# Fitting a minibinder to a DUF4440 domain-containing protein

How does a small protein hold on to a surface where aromatic rings and greasy side chains lie among polar groups? Burying the former can favor binding, but burying the latter costs them their water. That was the problem on this DUF4440 domain-containing protein from Trichococcus ilyis. All structures here were modelled, so every effect on binding is a prediction, not a measurement.

The target: MILQVYRKYHEYMVEKNTLALSVLLDDAFELVHMTGYAQTKNEWLDQIDAEAMRYYSSAEKDVTVSGRNDTATITGRNLVDARINGYRNTWRLQLEMEFLKRNGIWTIIYATASAY

The starting 92-residue binder: MEELTEEEYEKRYKVLFRTKLAEDVYLNVAIDKETGEIGFAVIYVKNGETSLIVVFPLSKKDEAYEYLKERDLDPLEFVFAVMAVKKWLRER

Structure prediction before any mutation:
């Protein structure tokens, strides 16, 4: 269930499908990096549309799921081929995603990005 | 790039923030106290003590990126450090 949402996040990100990504993300979603750099939902989606963040592939390496009732966390480690701020690399990306279920629907409300 | 001793670095730079690049390797983002220029310092630690400090000014960020990539140090944290600096500069 939330594992499918995590996998769709990566799929849509690679496809530049920002409309589909927007459905997965809470309106108050933020993506925060360990350096303190933070992106709102709209900032991140706009950067994908503008190709300031361009994702070419994402290979899943390790995923752990925890949670109870209507909250859940995924810590996922992927190898992500992306061009970020003009730098192209295959990045070892760890995402720690927080999920909330409302009315039977899981959305991503927060994510922390770091290197692994 | 410029290699500095710990004493030289502390006299010259005010640290804004610090992040980890690898085991015993850190990145400092700092401002030159006299010029106001942002500098990125790659700091190597051995036995709990600083063993080497390599500094790149913001104007040489691409050189810093290649330096980190060649050494298998985490260039992703560096890229986001650059983005954080750019945001900080816009907001002050």
């Amino acid at each position: 269930m939330i594992l499918q949402v995590y996998r769709k996040y990566h799929e849509y990100m690679v496809e530049k499908n920002t409309l589909a990504l927007s459905v997965l993300l809470d309106d108050a979603f933020e993506l925060v990096h360990m350096t303190g750099y933070a992106q709102t939902k709209n900032e991140w989606l706009d950067q994908i549309d503008a190709e300031a963040m361009r994702y070419y592939s994402s290979a899943e390496k390790d995923v752990t799921v925890s949670g109870r009732n209507d909250t859940a966390t995924i810590t996922g480690r992927n190898l992500v081929d992306a061009r970020i701020n003009g730098y192209r690399n295959t990045w070892r990306l760890q995402l720690e995603m927080e999920f909330l279920k409302r009315n039977g629907i899981w959305t991503i409300i927060y994510a922390t990005a770091s290197a692994y | 790039m410029e290699e500095l001793t710990e004493e030289e670095y502390e006299k010259r730079y005010k640290v804004l923030f610090r992040t980890k690049l690898a085991e015993d390797v850190y990145l400092n983002v700092a401002i030159d106290k006299e010029t106001g220029e942002i500098g990125f310092a790659v700091i190597y630690v051995k036995n709990g003590e600083t063993s080497l400090i390599v500094v790149f000014p913001l104007s040489k960020k691409d050189e810093a990126y290649e330096y980190l990539k060649e050494r298998d140090l985490d260039p992703l944290e560096f890229v986001f450090a650059v983005m954080a600096v750019k945001k900080w500069l816009r907001e002050r």

The site lay mostly on target strands, including His33, Tyr37, Ile84, Tyr87 and Trp91, and the binder met it mainly with its third helix. Each round made substitutions in the best binder so far, called the reference.

## Thr19Tyr, Phe80Ser and Met83Arg

Binder Thr19 grazed target Thr35. In the third helix, Phe80 lay against target His33, Thr35, Met53 and Ile84, and Met83 against Tyr37, Met53 and Asn85.

The variant underperformed in silico and could not be reliably placed. Replacing hydrophobic packing with polar groups may have been costly, but no substitution was isolated.

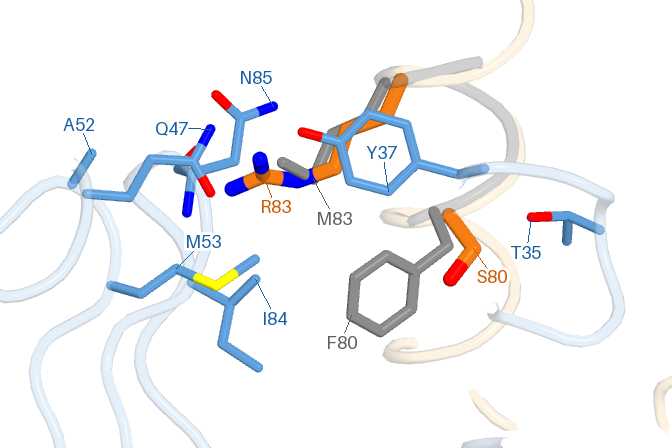
Met83Arg and Phe80Ser on the earlier pose near target Tyr37, Met53 and Ile84, with old side chains gray, new ones orange and target residues blue. Each close-up shows one of several predicted models, with close polar atoms joined by dashes; the text goes by what most predictions agree on, which may be fewer bonds.

## Lys87Ile

Binder Lys87 rested on target Tyr37 and hydrogen-bonded to the Ala38 backbone.

The substitution was predicted to be deleterious, leaving the pose uncertain. Isoleucine lacks lysine's reach and hydrogen-bonding tip, which may explain the loss.

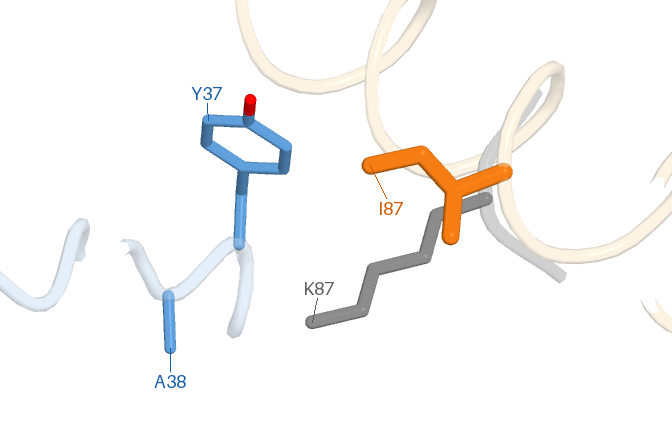
Lys87Ile on the earlier pose, beside target Tyr37 and Ala38.

## Phe17Tyr, Asp74Glu and Val79Ala

Binder Phe17 and Asp74 brushed target Thr35 and Ala115, respectively, while Val79 packed against Ile84 and Tyr87.

The modelled interaction got weaker, and no dependable pose emerged. Shrinking Val79 may have left a hydrophobic gap, though its companions could share the blame.

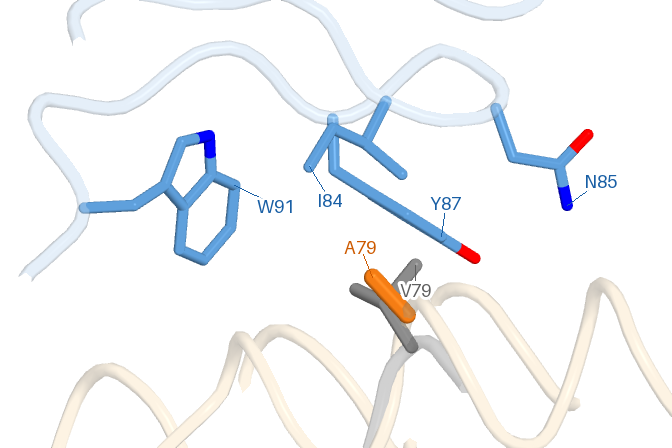
Val79Ala with target Ile84, Tyr87 and Trp91.

## Pro75Val and Glu77Asp

Early in the third helix, binder Pro75 contacted target Trp91, and Glu77 contacted Met34.

The pair was predicted to be neutral, so the reference stayed. Val75 kept the Trp91 contact and Asp77 shifted to target Thr35, while binder Tyr65 left Trp91. Similar chemistry apparently gave a similar result.

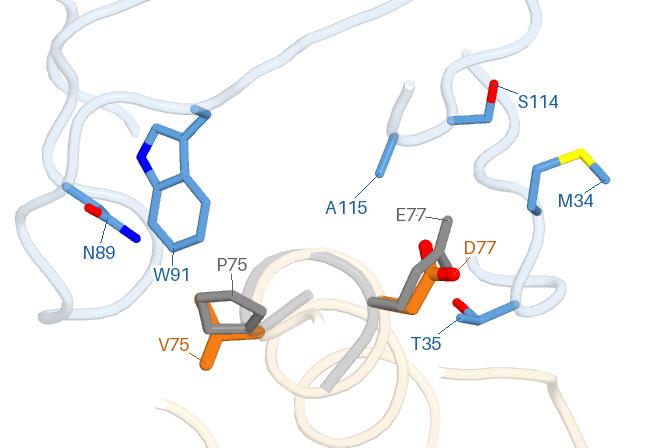
Glu77Asp and Pro75Val near target Met34, Thr35 and Trp91.

## Pro75Leu and Phe80Ala

Binder Pro75 sat on target Trp91, and Phe80 spanned His33, Thr35, Met53 and Ile84.

This variant outperformed in silico and became the reference. Leu75 only skimmed target Asn89 and Trp91, and Ala80 kept His33 and Thr35. However, binder Leu76 gained target Ser114, Val79 gained Trp91 and Met83 gained Ile84, although Tyr65 lost Trp91. The helix may have settled more favorably.

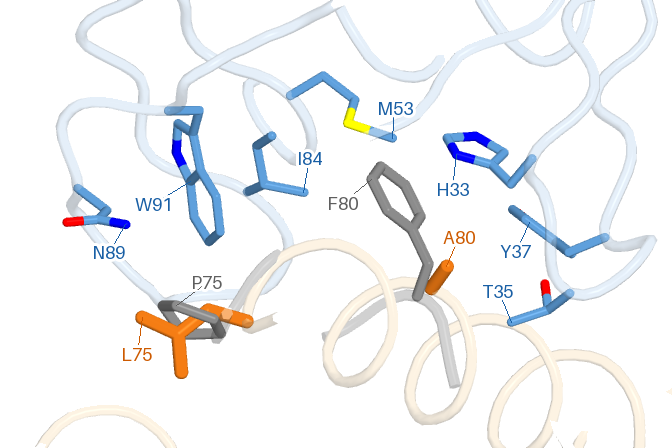
Phe80Ala and Pro75Leu with target His33, Thr35 and Trp91.

## Lys86Glu

Binder Lys86 leaned on target Asn85 and hydrogen-bonded to it.

Reversing the charge was predicted to be beneficial and was carried forward. Glu86 still hydrogen-bonded to Asn85, whose amide can donate as well as accept, while binder Lys61 lost its bond to target Tyr87. These contacts did not explain the gain.

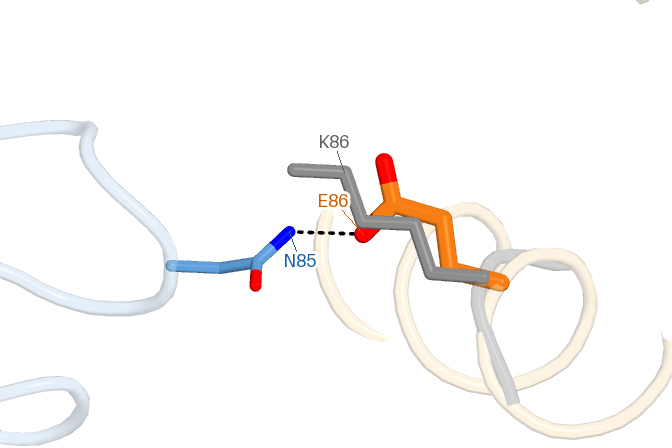
Lys86Glu beside target Asn85.

## Leu75Pro

Binder Leu75 lightly touched target Asn89 and Trp91.

Restoring proline was predicted to be harmful. Pro75 packed on Trp91 and binder Lys69 bonded to target Asn89, but Leu76 lost target Ser114 and Glu77 lost its hold on Thr35. Leucine probably helped by positioning its neighbors.

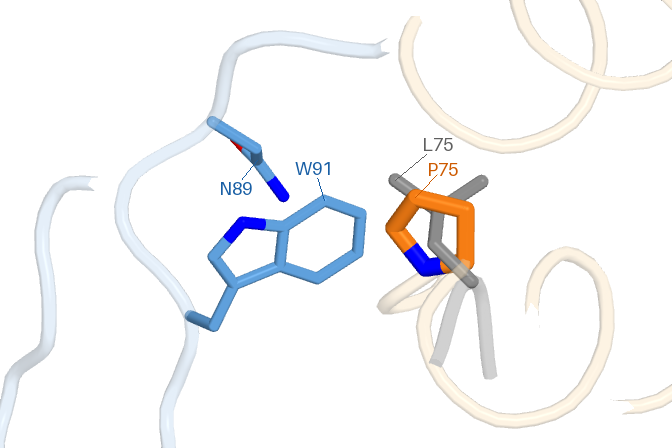
Leu75Pro near target Asn89 and Trp91.

## Val79Ile

Binder Val79 nestled among target Ile84, Tyr87 and Trp91.

With one extra carbon, the modelled interaction got much weaker. Ile79 kept both aromatic partners but lost Ile84, suggesting a niche too tight for the larger side chain.

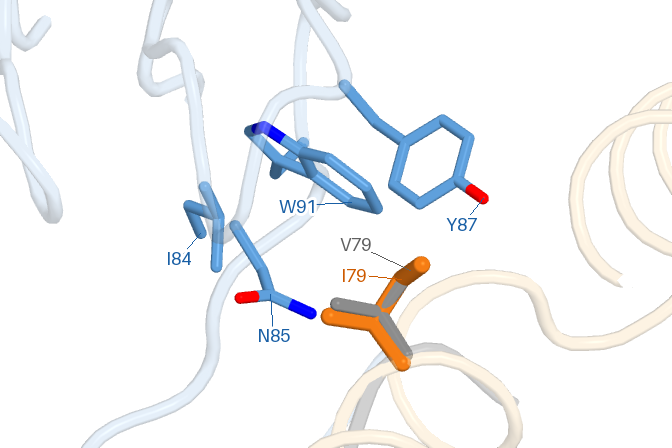
Val79Ile among target Ile84, Tyr87 and Trp91.

## Asp74Ser and Ala81Leu

Asp74, in a binder loop, just reached target Ala115, and Ala81 just reached Thr35.

The pair was predicted to be strongly deleterious. Ser74 remained marginal, while Leu81 packed on Thr35 and binder Glu77 lost its hydrogen bond to that residue's backbone. Leucine may have crowded Glu77, or the loop may have missed its aspartate.

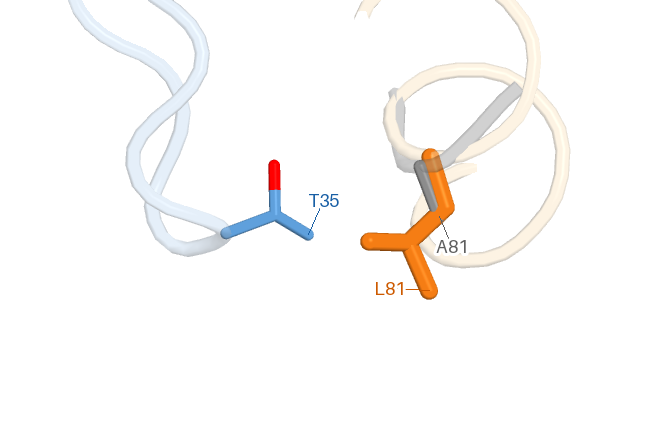
Ala81Leu beside target Thr35.

## Asp62Ile and Asp72Glu

Asp62, in the binder's second helix, hydrogen-bonded to target Tyr87, while loop residue Asp72 grazed Arg92.

The variant underperformed badly in silico. Ile62 merely packed on Tyr87 and Glu72 had no lasting partner, though binder Lys61 gained a bond to target Asn85. Losing the hydrogen bond to tyrosine was a plausible cause, but was not isolated.

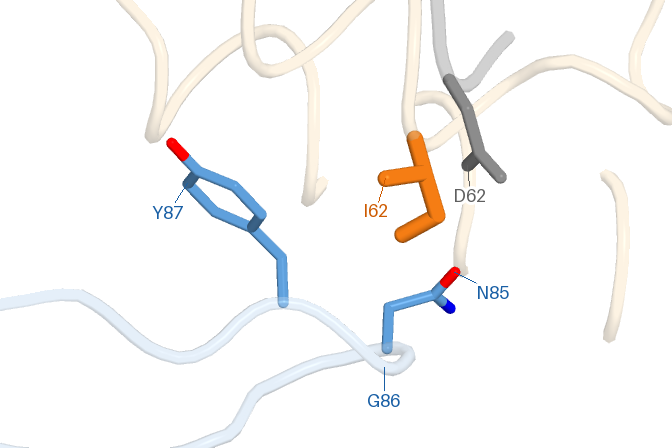
Asp62Ile near target Asn85 and Tyr87.

## Glu77Ser and Val82Ile

Binder Glu77 lay on target Thr35 and bonded to its backbone, while Val82 skimmed Asn85.

The modelled interaction got stronger, and both substitutions entered the reference. Ser77 only brushed target His33 and Thr35, whereas Ile82 reached Tyr87. Either the added packing or the removal of a partly buried charge could have helped.

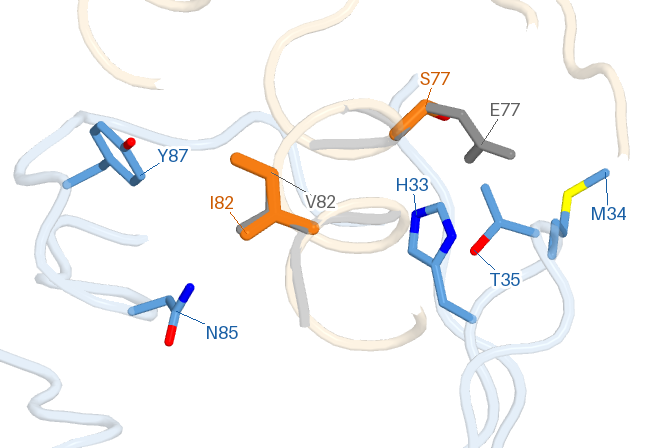
Glu77Ser and Val82Ile with target His33, Thr35 and Tyr87.

## Ile82Thr and Met83Gln

Binder Ile82 packed against target Tyr87, and Met83 against Tyr37, Met53 and Asn85.

Together the substitutions were predicted to be harmful. Thr82 traded Tyr87 for a hydrogen bond to Asn85, and Gln83 lost Met53. The polar replacements apparently could not repay the lost hydrophobic contact.

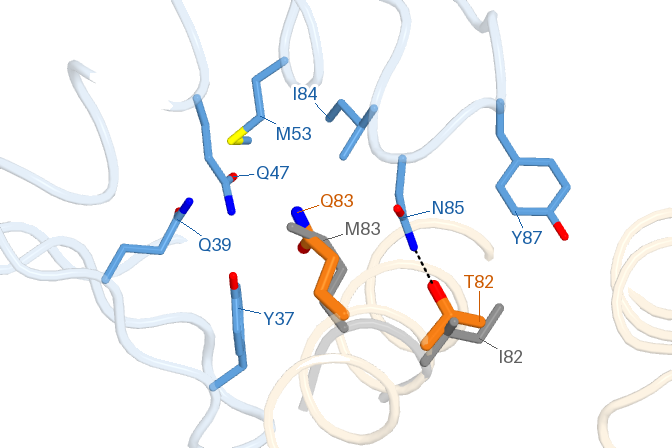
Met83Gln and Ile82Thr near target Tyr37, Met53, Asn85 and Tyr87.

## Ala80Phe

Binder Ala80 sat against target His33 and Thr35.

Bringing back the ring was predicted to be harmless, and the reference kept alanine. Phe80 contacted His33 and Met53, and binder Glu91 no longer lay near the like-charged target Glu43. Bulk here seemed optional, hinting that Leu75 had driven the earlier joint gain.

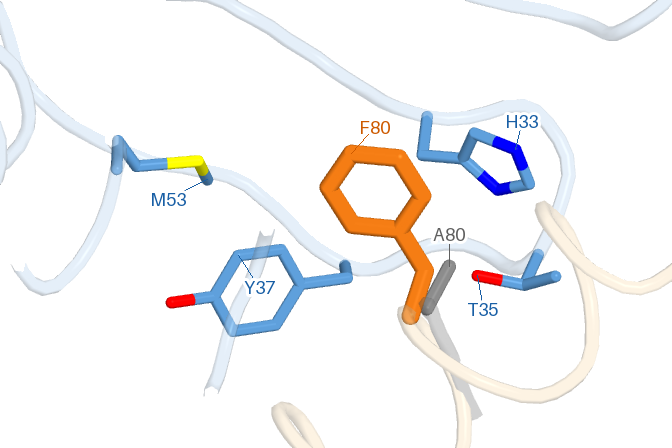
Ala80Phe with target His33, Thr35 and Met53.

## Leu76Asn, Ser77Asp and Ala80Leu

Binder Leu76 fitted against target His33, Trp91, Ser114 and Ala115. Ser77 grazed His33 and Thr35, and Ala80 packed on both.

The modelled interaction got far weaker, with no trustworthy pose. An amide would poorly replace leucine against tryptophan, although the other substitutions may have contributed.

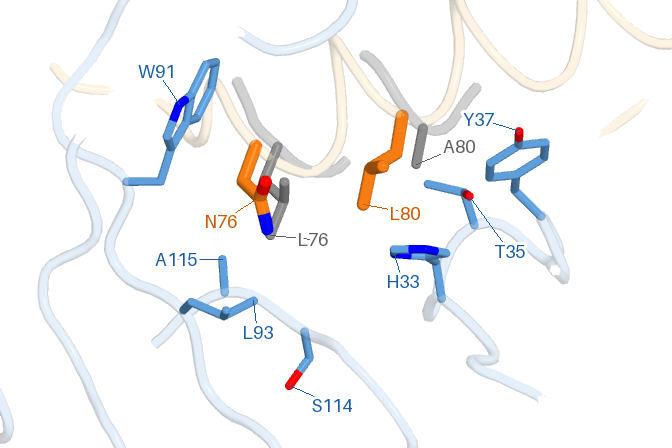
Leu76Asn and Ala80Leu near target His33, Trp91 and Ala115.

## Leu76Glu and Ala81Ser

Binder Leu76 again started against target His33, Trp91, Ser114 and Ala115, with Ala81 at the edge of Thr35.

This pair was predicted to be very harmful. Glu76 made only glancing contacts, while Ser81 stayed as peripheral as alanine. The likelier cause was a charge, costly to strip of water, replacing hydrophobic packing.

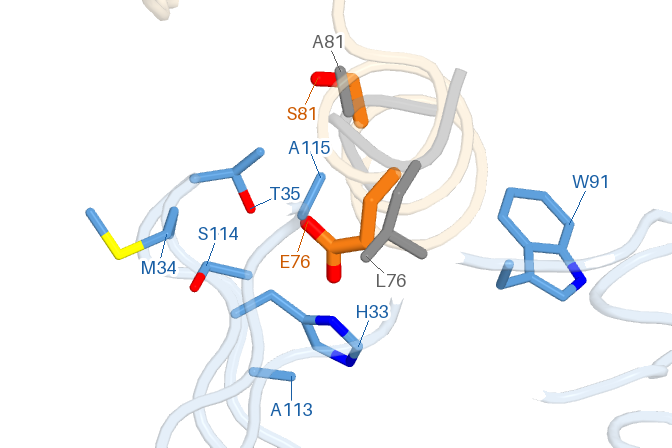
Leu76Glu and Ala81Ser with target His33, Thr35 and Trp91.

## Ile82Val

Binder Ile82 rested on target Tyr87.

Returning to valine was predicted to be neutral, and isoleucine stayed. Val82 only brushed target Asn85, and binder Lys87 lost Tyr37 and Ala38. The Tyr87 contact thus seemed dispensable, pointing to Ser77 as the main source of that pair's gain.

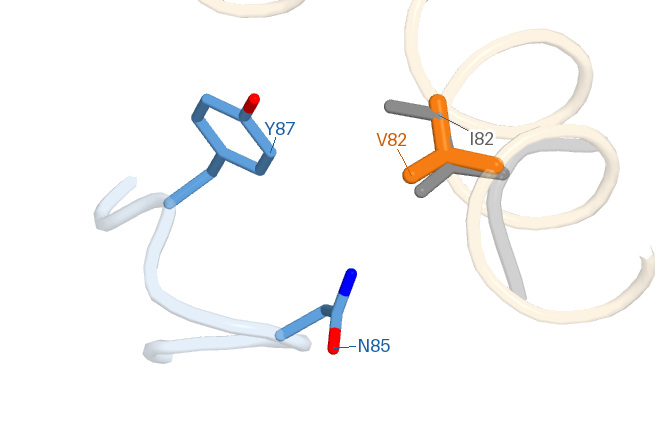
Ile82Val near target Asn85 and Tyr87.

## Asp62Glu

Binder Asp62 held its hydrogen bond to target Tyr87.

The longer acid underperformed in silico. Glu62 scarcely touched Tyr87, and the separation of binder Glu91 from target Glu43 did not compensate. Since the charge was unchanged, aspartate's length probably suited the bond better.

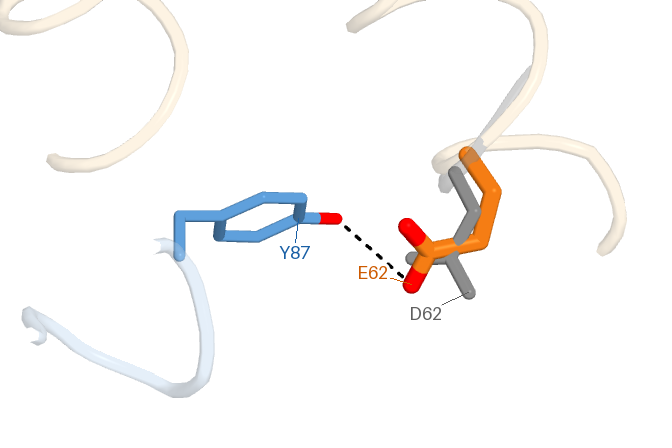
Asp62Glu beside target Tyr87.

## Phe17Ser, Lys60Gln and Ala81Glu

Binder Phe17 and Ala81 both grazed target Thr35, while loop residue Lys60 had no steady partner.

The combination was predicted to be helpful and became the reference. Glu81 packed on Thr35, while Ser17 and Gln60 made no lasting contact. Binder Lys87 left target Tyr37 and Ala38 and formed a salt bridge with Glu43, which binder Glu91 no longer approached. Better charge pairing may have helped, but no single substitution could be credited.

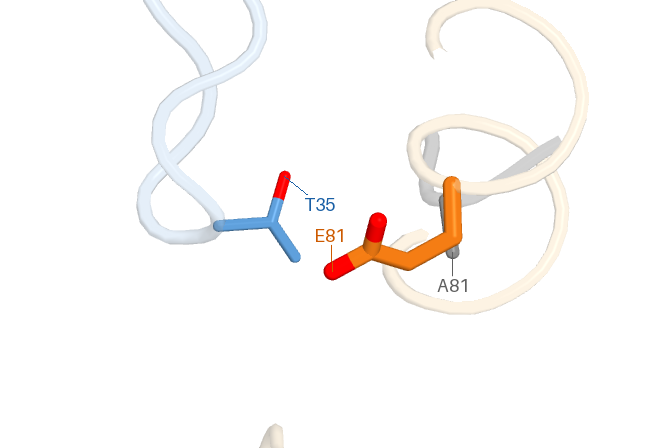
Ala81Glu beside target Thr35.

## What this target wants from a binder

That last reference was the best design overall. It had a confidently modelled interface and far outperformed the start in silico, carrying Phe17Ser, Lys60Gln, Pro75Leu, Glu77Ser, Phe80Ala, Ala81Glu, Val82Ile and Lys86Glu.

The final sequence: MEELTEEEYEKRYKVLSRTKLAEDVYLNVAIDKETGEIGFAVIYVKNGETSLIVVFPLSQKDEAYEYLKERDLDLLSFVAEIMAVEKWLRER

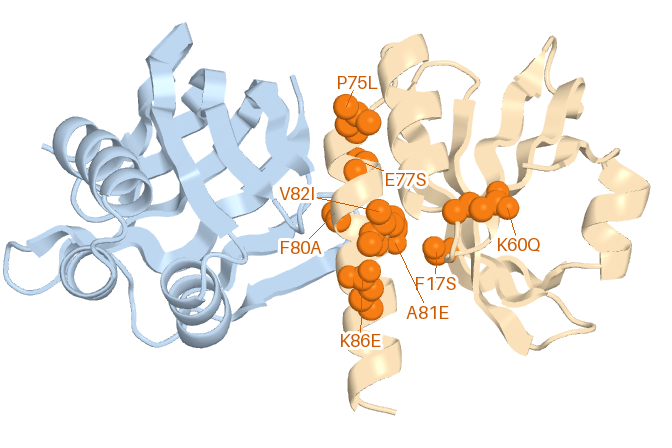
The final complex, with the target pale blue, the binder pale orange and side chains that differ from the start as orange spheres.

The predictions favored a hydrophobic face on the binder's third helix: Leu76 against target His33 and Trp91, Val79 among Ile84, Tyr87 and Trp91, and Met83 against Tyr37 and Met53. Leucine was preferred to proline at binder position 75 and serine looked useful at 77, while 80 accepted alanine or phenylalanine, and 82 valine or isoleucine.

Around that face, the models favored Asp62 bonding to target Tyr87, Glu86 bonding to Asn85, and Lys87 within reach of Glu43. They argued against lengthening binder residues 62 or 79, against isoleucine at 87 and, on evidence from combined substitutions only, against polar side chains at 76 and 83.